# Walking an antibody across the face of a receiver domain

The target is a response regulator receiver protein from Chromatiaceae, and the sequence used here may be one domain of a longer protein. Receiver domains belong to bacterial two-component signaling, in which a conserved aspartate accepts a phosphoryl group.

Target: MAKLILIDDEDLVRYSLAKVLRKAGHEVIEAENGSHLMSTLEHESPDLIITDLIMPEQDGLGVLFDLRQAGSDIPVIAISGGGRLVDESFLDVALDMGAKAVLEKPFTNERLLAEIDRLL

The binder is an antibody Fv, a heavy and a light variable domain, numbered here sequentially along each chain.

Starting binder, heavy then light: VH: QVQLVQSGAEMKKPGSSVKVSCKASGGTSSMLNVDWVRQAPGQGLEWMGGIRLDRDSTKYAEKFQGRLTITADRATNTAYMELSSLRFEDTAIYYCARGSDEGGFDLVLEYWGQGTLVTVSS VL: DIVMTQSPLSLPVTPGEPASISCRSNQSLNASPYLFLLNWYLQRPGQSPQVLIYFFSNRAPGVPDRFSGSGSGTDFTLKISRVEAEDVGVYYCMQSLRRPKTFGPGTKVDIK

Folding the sequences together gives this model.
Amino acid sequence: MAKLILIDDEDLVRYSLAKVLRKAGHEVIEAENGSHLMSTLEHESPDLIITDLIMPEQDGLGVLFDLRQAGSDIPVIAISGGGRLVDESFLDVALDMGAKAVLEKPFTNERLLAEIDRLL
Amino acid sequence: QVQLVQSGAEMKKPGSSVKVSCKASGGTSSMLNVDWVRQAPGQGLEWMGGIRLDRDSTKYAEKFQGRLTITADRATNTAYMELSSLRFEDTAIYYCARGSDEGGFDLVLEYWGQGTLVTVSS
Amino acid sequence: DIVMTQSPLSLPVTPGEPASISCRSNQSLNASPYLFLLNWYLQRPGQSPQVLIYFFSNRAPGVPDRFSGSGSGTDFTLKISRVEAEDVGVYYCMQSLRRPKTFGPGTKVDIK
């Protein structure tokens, strides 16, 4: 049982993941991108953040940087949108920037829940 | 305060190998995520490769692939680089460098070793 | 590989005056729309490099506020608002977006 922020710009993907997380007993705050994350953190105290790496406006690398600059220790799971444009270098950059795990789409619901449990 | 202390200067002949150590001490992190950068006399900096022990990953710049091996020993908090088939142009100061925290900010080489001069001559 | 260039390669300076160093990459360094993975290092004579600016505009801890970084995409600038004697050395930009990480050729700053 934890409070999660889920950031993903694909409505159907975000909806599906949020349902899985809520069914597992978690409270989920949804966002389409990272632009409002820091203002959300002024009012919310999440236990973990799940963010897609590729999003319009503020993407997942920007989320990782903002958290670092704020001195946040909130663990982040970065989700790779896949495709040929997101290569191994981007995954390494996310990890080198502070992500605690990277999940490459497609992944199972069980894998996501297991990573959440490991990081909580 | 993180400190990186490297092994001493080496004199080597062409065709031989050199192994340079980099021991980390201080700070709060026991993870060895280390990059290796070299600098030929009077020249600029050249990234050679790096190891990320937290995810068992080692990457090399293509020009060193096959000649460079980077390893680390978690028990002694020491990273190593070994460069084989040495040539005259491998004469350089070799630096180890890393980020400042327990991982997650390794894109910024904040802490540097003192450098190890390797001279390749016949 | 991402190729980094710097201009000028040699920069004689007078203490108290401003200095500016340019760095250019042959590919965009965007990690996000407002974040570029471009770092600046100073190597003083006989010393290891030290980071001055990370991610194009963020001063590293302990770096005086006379140093500032700016830029976007492929073009970046390091400025020293008033040069001091201890600012002598070689300044390198480095990209860390793609492997291999690559440095510019360096700009040697010297008192004239």

Every structure and every binding outcome below is computed, so read each effect as a model's prediction and not as a measurement.

The site lies mostly on target helices. One stretch runs from Leu61 to Gln69 and offers greasy Leu61 and Phe65 beside charged Asp66 and Arg68. Another, from Glu88 to Met97, mixes Val93, Leu95 and Met97 with the acidic residues Asp92 and Asp96. Loop residues Glu57, Gln58, Asp59 and Asp87 complete it. The surface is therefore strongly acidic, with hydrophobic patches in between.

In the starting model, heavy Arg52 and Arg55 form salt bridges with Asp96, while light Arg98 and Arg99 pair with Asp87 and Asp92. Heavy Phe105 and Leu107 cover hydrophobic ground near Met97, and light Leu35, Tyr54 and Phe55 gather around Phe65. Heavy Asp106 sits against Asp96, acid facing acid. Each design below is compared with the parent sequence, meaning the best binder so far.

## Leucine in place of heavy Phe105

The interaction made by this design is predicted to lose strength against the parent sequence, which stays as it was. Phe105 sits in the third heavy loop, where it packs against the target's Arg68 and Met97 and shares a backbone-to-backbone hydrogen bond with Asp96. The model gives no trustworthy placement for the leucine. A likely reason for the drop is that leucine, though greasy, lacks the broad aromatic ring.

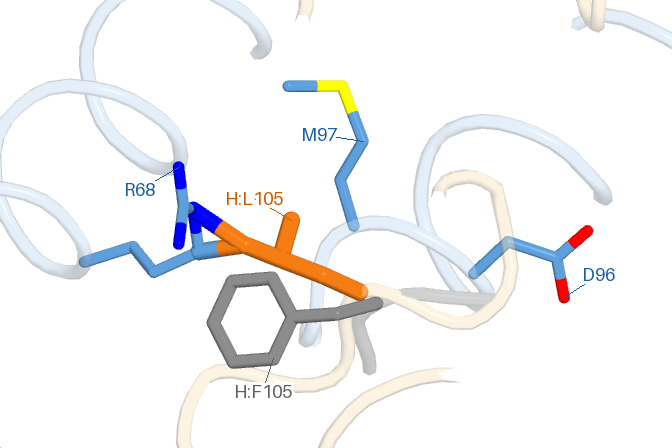
Leucine in place of heavy Phe105, near the target's Arg68, Asp96 and Met97, with the old side chain gray, the new one orange and the target's residues blue. Throughout, dashed lines are the polar contacts of just the one model drawn; only those that persist from model to model count as bonds in the text.

## Aspartate in place of heavy Phe105, valine in place of heavy Leu107, lysine in place of light Leu35

Predicted affinity after these edits stands below that of the parent sequence, so none is carried forward. In the parent, heavy Leu107 packs on the target's Val93, Asp96 and Met97, and light Leu35, in the first light loop, packs on Phe65. None of the new side chains is placed reliably. Aspartate puts a negative charge near Asp96, which probably hurts, but the edits came together and their shares can't be separated.

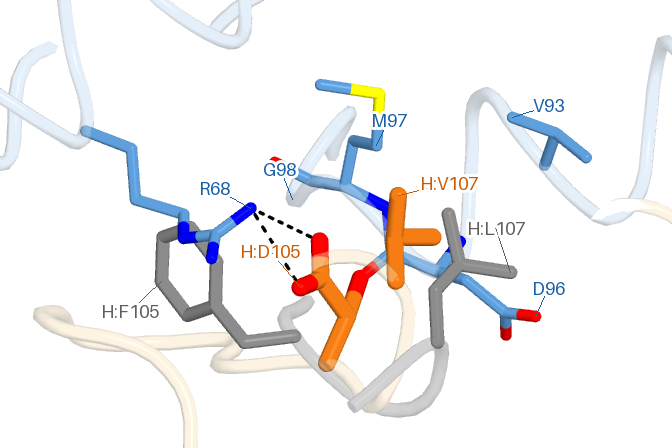
Aspartate in place of heavy Phe105 and valine in place of heavy Leu107, near the target's Arg68, Val93, Asp96, Met97 and Gly98.

## Valine in place of heavy Phe105

Swap in valine and the model expects a weaker binder; the parent sequence stands. The phenylalanine's packing on Arg68 and Met97 is again what is at stake, and again the replacement has no dependable position. Valine is smaller than phenylalanine and has no ring, so it probably covers less of this surface.

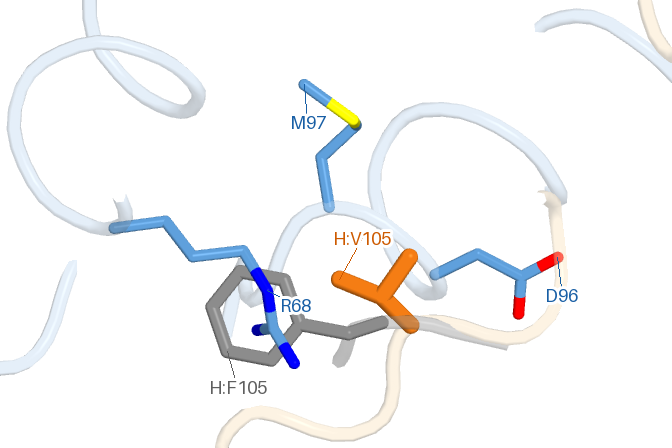
Valine in place of heavy Phe105, near the target's Arg68, Asp96 and Met97.

## Threonine in place of heavy Gly103

This design is a keeper: it is predicted to bind the target better, and threonine joins the parent sequence. Gly103 lies early in the third heavy loop and makes no steady contact with the target. Threonine comes only marginally close to Arg68. So slight a touch doesn't account for the gain, and the contacts leave it unexplained.

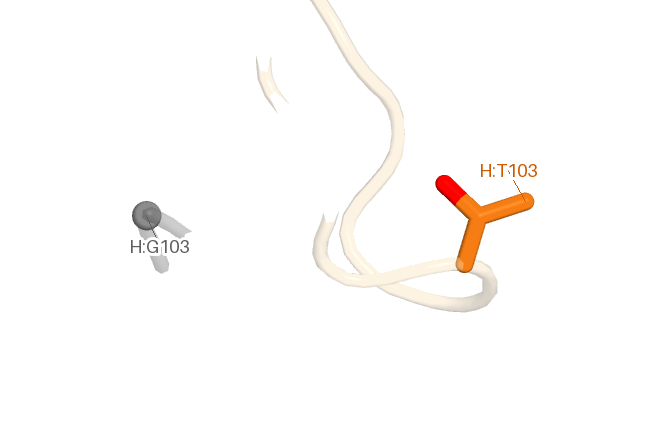
Threonine in place of heavy Gly103, with the old binder laid onto the new pose and no target residue close enough to be drawn.

## Isoleucine in place of heavy Phe105, asparagine in place of heavy Asp106, isoleucine in place of light Leu35

On the target, this set is a probable impairment, and a large one by prediction; the parent sequence is kept. There, Phe105 now reaches Phe65 as well as Arg68 and Met97, Asp106 remains close to like-charged Asp96, and light Leu35 packs on Phe65. The model places none of the replacements with confidence. Loss of the aromatic ring at heavy 105 may contribute, but this design alone can't assign the blame.

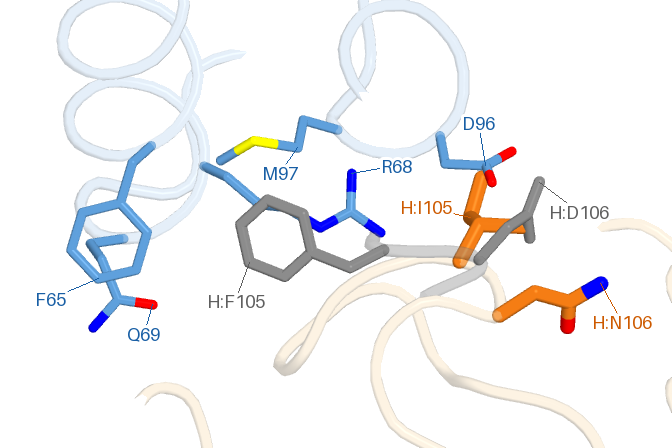
Isoleucine in place of heavy Phe105 and asparagine in place of heavy Asp106, near the target's Phe65, Arg68, Gln69, Asp96 and Met97.

## Arginine in place of light Tyr34

Here arginine raises predicted binding, and the edit is carried forward. Tyr34 belongs to the first light loop and has no steady contact with the target. Arginine gains a salt bridge with Asp66 and a hydrogen bond to Gln58. The probable reason is simple: a positive side chain now meets an acidic residue that the tyrosine left unused.

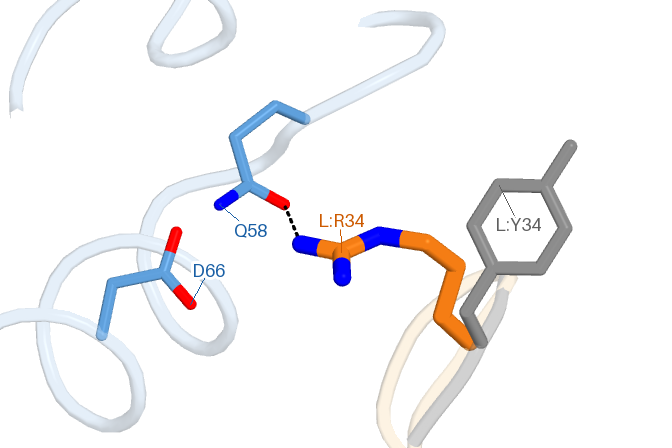
Arginine in place of light Tyr34, near the target's Gln58 and Asp66.

## Asparagine in place of heavy Asp106, isoleucine in place of light Leu35, valine in place of light Ser96

The interaction made by this design is predicted to gain strength over the parent sequence, and all of its edits are kept. Asn106 retains the backbone-to-backbone hydrogen bond and the packing at Asp96, while the like charge is gone. Light Ile35 packs on Leu61 and Phe65, where leucine had touched Phe65 and Met97. Val96, like the serine before it, only grazes Val93. Elsewhere, heavy Arg55 adds a salt bridge with Asp92, while heavy Leu107 loses Met97.

Relief of the acid-to-acid repulsion is a plausible contributor, though the edits aren't isolated. Asparagine and isoleucine also appeared in the previous failing set, which casts more suspicion on the change at Phe105 there.

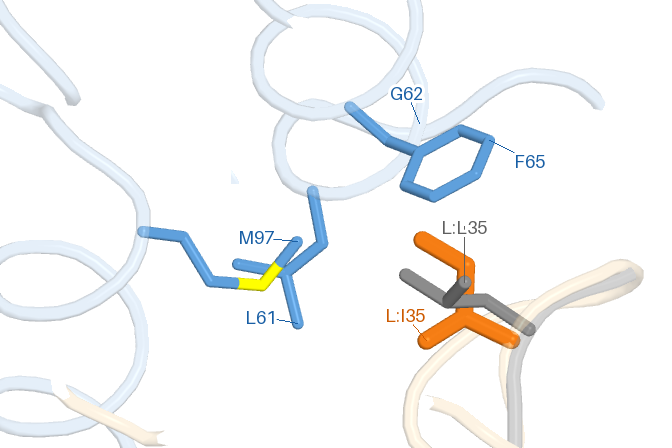
Isoleucine in place of light Leu35, near the target's Leu61, Gly62, Phe65 and Met97.

## Phenylalanine in place of light Ile35, serine in place of light Arg98, asparagine in place of light Arg99

Predicted affinity after these edits stands about level with that of the parent sequence, which is retained. Phe35 keeps Leu61 and Phe65 and adds Met97. In the third light loop, however, the salt bridges to Asp87 and Asp92 vanish, leaving Ser98 and Asn99 with only faint contacts. Heavy Lys59 picks up a salt bridge with Asp92, light Ser32 a hydrogen bond to Asp59, and light Pro33 packs on Asp59. These gains may offset the lost charge pairs.

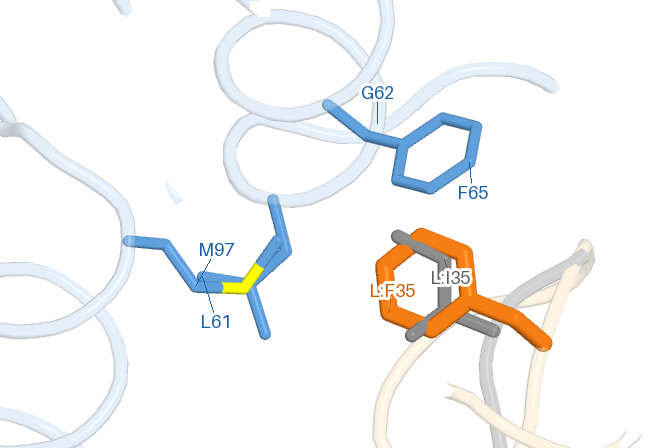
Phenylalanine in place of light Ile35, near the target's Leu61, Gly62, Phe65 and Met97.

## Isoleucine in place of heavy Arg55, tyrosine in place of heavy Leu107, asparagine in place of light Pro33

Swap in this set and the binder is expected to end up much weaker, so the parent sequence stays. Heavy Arg55, in the second heavy loop, had paired with Asp92 and Asp96; isoleucine still packs on Leu95, and now Lys100, but can't form those salt bridges. Tyr107 keeps Asp96 and adds Met97. Light Asn33 gains hydrogen bonds to the backbone of Glu57 and to Asp59, and heavy Asp54 pairs with Lys100.

The new contacts evidently don't compensate in the model. Losing positive charge opposite acidic residues is the likeliest cost, though the edits are mixed.

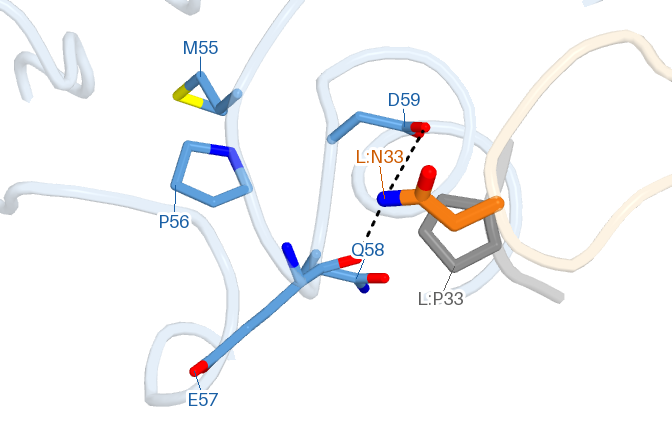
Asparagine in place of light Pro33, near the target's Met55, Pro56, Glu57, Gln58 and Asp59.

## Lysine in place of light Arg98

This design brings no clear gain and no clear loss in predicted binding, and the parent sequence keeps its arginine. Arg98 forms a salt bridge with Asp87, and lysine forms one too. Both side chains carry a positive charge, which is probably what matters most here.

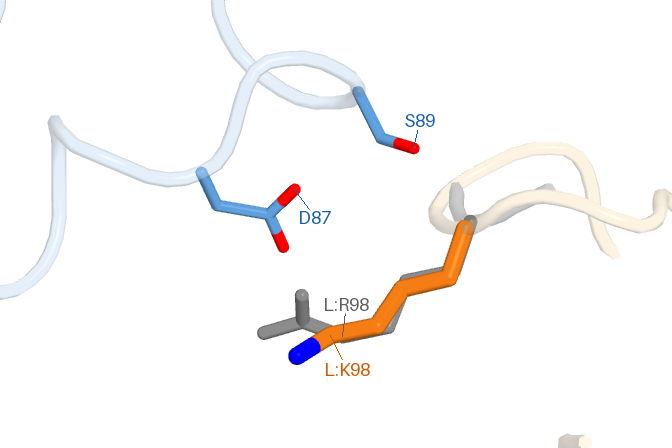
Lysine in place of light Arg98, near the target's Asp87 and Ser89.

## Aspartate in place of light Leu37

On the target, this edit is a probable impairment, predicted to be large, and it is dropped. Leu37, in the first light loop, packs on Val93; aspartate hardly meets it. Light Ile35 also loses Leu61, while light Pro33 settles against Glu57. A charged side chain is a poor partner for valine, and its negative sign is unlikely to help on such an acidic surface.

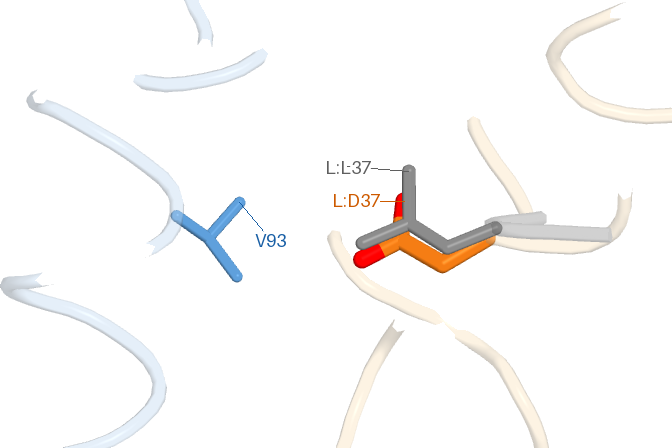
Aspartate in place of light Leu37, near the target's Val93.

## Lysine in place of light Arg99

Here lysine keeps predicted binding about steady, and the parent sequence is unchanged. Arg99 pairs with Asp92, and lysine preserves that salt bridge. As at light 98, the shared positive charge probably explains why the exchange costs little.

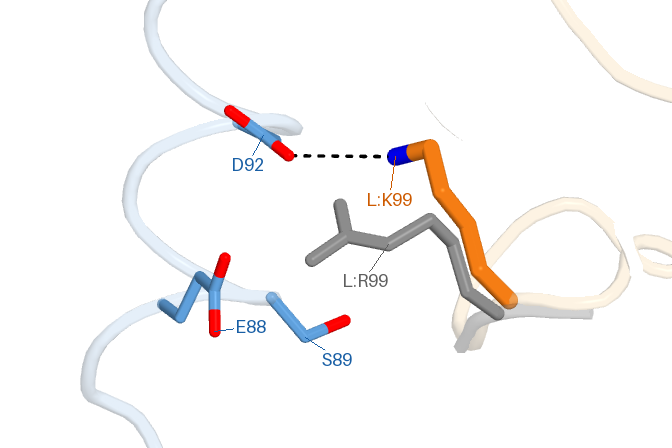
Lysine in place of light Arg99, near the target's Glu88, Ser89 and Asp92.

## Tyrosine in place of heavy Phe105, phenylalanine in place of heavy Asn106, threonine in place of light Phe55

The interaction made by this design is predicted to lose strength against the parent sequence, so the edits are set aside. Tyr105 keeps Arg68 and Met97 but loses Phe65. Phe106 retains both the backbone-to-backbone hydrogen bond and the packing at Asp96. Light Thr55, in the second light loop, still packs on Phe65, though light Asn58 trades its own packing there for a hydrogen bond to Gln69. Thinner hydrophobic cover over Phe65 may be the cause; which edit matters most remains open.

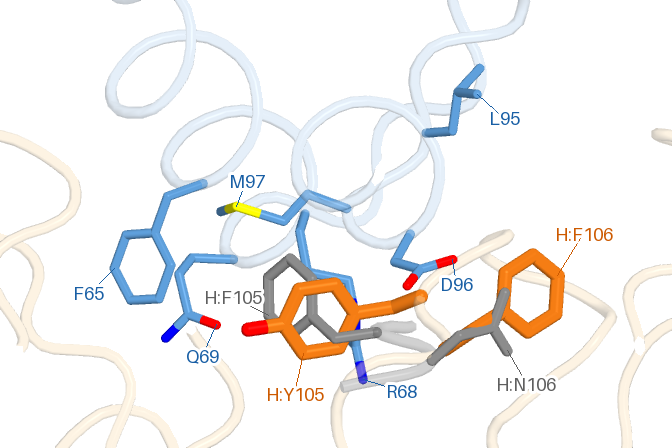
Tyrosine in place of heavy Phe105 and phenylalanine in place of heavy Asn106, near the target's Phe65, Arg68, Gln69, Leu95, Asp96 and Met97.

## Phenylalanine in place of heavy Leu107, isoleucine in place of light Arg34, tyrosine in place of light Arg99

Predicted affinity after these edits stands far below that of the parent sequence, which is kept. Light Ile34 loses the salt bridge with Asp66 and only brushes Gln58. Light Tyr99 packs on Asp92 without pairing with its charge. Heavy Phe107 adds Met97 to its contact with Asp96, heavy Lys59 takes up a salt bridge with Asp92, and heavy Asn106 gains a hydrogen bond to Asp96. The removal of positive charges is a reasonable suspect, but the combination hides each edit's share.

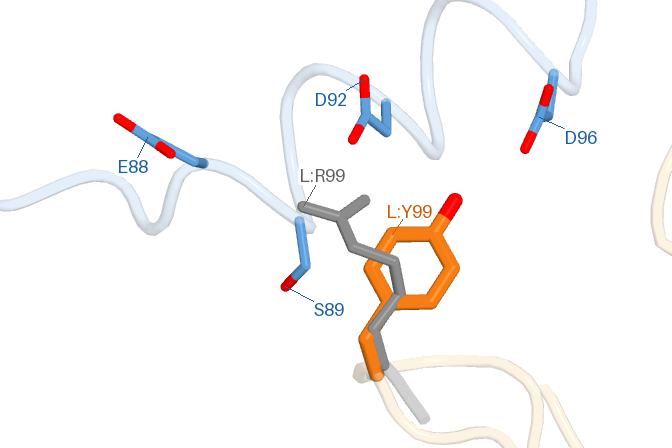
Tyrosine in place of light Arg99, near the target's Glu88, Ser89, Asp92 and Asp96.

## Lysine in place of light Pro33

Swap in lysine and the model expects binding much like that of the parent sequence, which therefore stands. Pro33 lies only loosely against Glu57 and Asp59. Lysine packs on Glu57, yet the model shows no salt bridge, and heavy Leu107 regains Met97. Without a firm charge pair, little change is perhaps unsurprising.

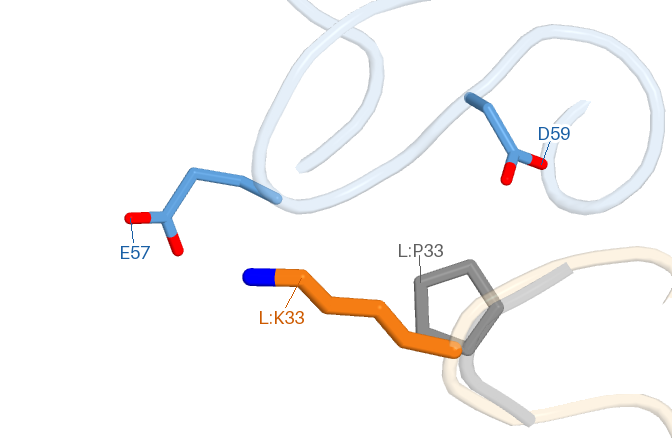
Lysine in place of light Pro33, near the target's Glu57 and Asp59.

## The best design

The best design carries heavy Thr103 and Asn106 with light Arg34, Ile35 and Val96. It is predicted to bind far better than the starting binder, although its modelled interface earns only moderate confidence.

Final binder, heavy then light: VH: QVQLVQSGAEMKKPGSSVKVSCKASGGTSSMLNVDWVRQAPGQGLEWMGGIRLDRDSTKYAEKFQGRLTITADRATNTAYMELSSLRFEDTAIYYCARGSDETGFNLVLEYWGQGTLVTVSS VL: DIVMTQSPLSLPVTPGEPASISCRSNQSLNASPRIFLLNWYLQRPGQSPQVLIYFFSNRAPGVPDRFSGSGSGTDFTLKISRVEAEDVGVYYCMQVLRRPKTFGPGTKVDIK

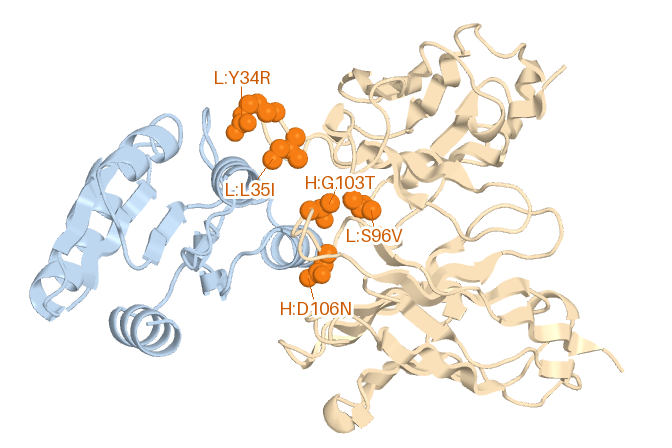
The whole final complex, with the target pale blue, the binder pale orange and the side chains that differ from the start shown as orange spheres.

## What this target wants from a binder

The predictions favor positive charge opposite the target's acids. Light Arg34 facing Asp66 is the clearest case, since that edit was tried alone. Heavy Arg55, facing Asp92 and Asp96, looks valuable, but its loss was tested only among other edits. At light 98 and 99, arginine and lysine are predicted to serve about equally well. Replacing both with neutral residues was tolerated when other contacts appeared, so neither charge is proven essential.

Between the acids, the predictions favor hydrophobic side chains. Heavy 105 wants phenylalanine: leucine and valine each fare worse alone, and aspartate, isoleucine and tyrosine do so in combinations. Light 37 wants a greasy residue such as leucine against Val93, not aspartate. Light 35 accepts leucine, isoleucine or phenylalanine near Phe65. Heavy Leu107 is best left alone for now, as its replacements appear only in losing sets.

Above all, avoid adding negative charge to this acidic face. Asparagine at heavy 106 fits that advice, though its benefit was never isolated. Threonine at heavy 103 is favored too, for reasons the contacts don't reveal.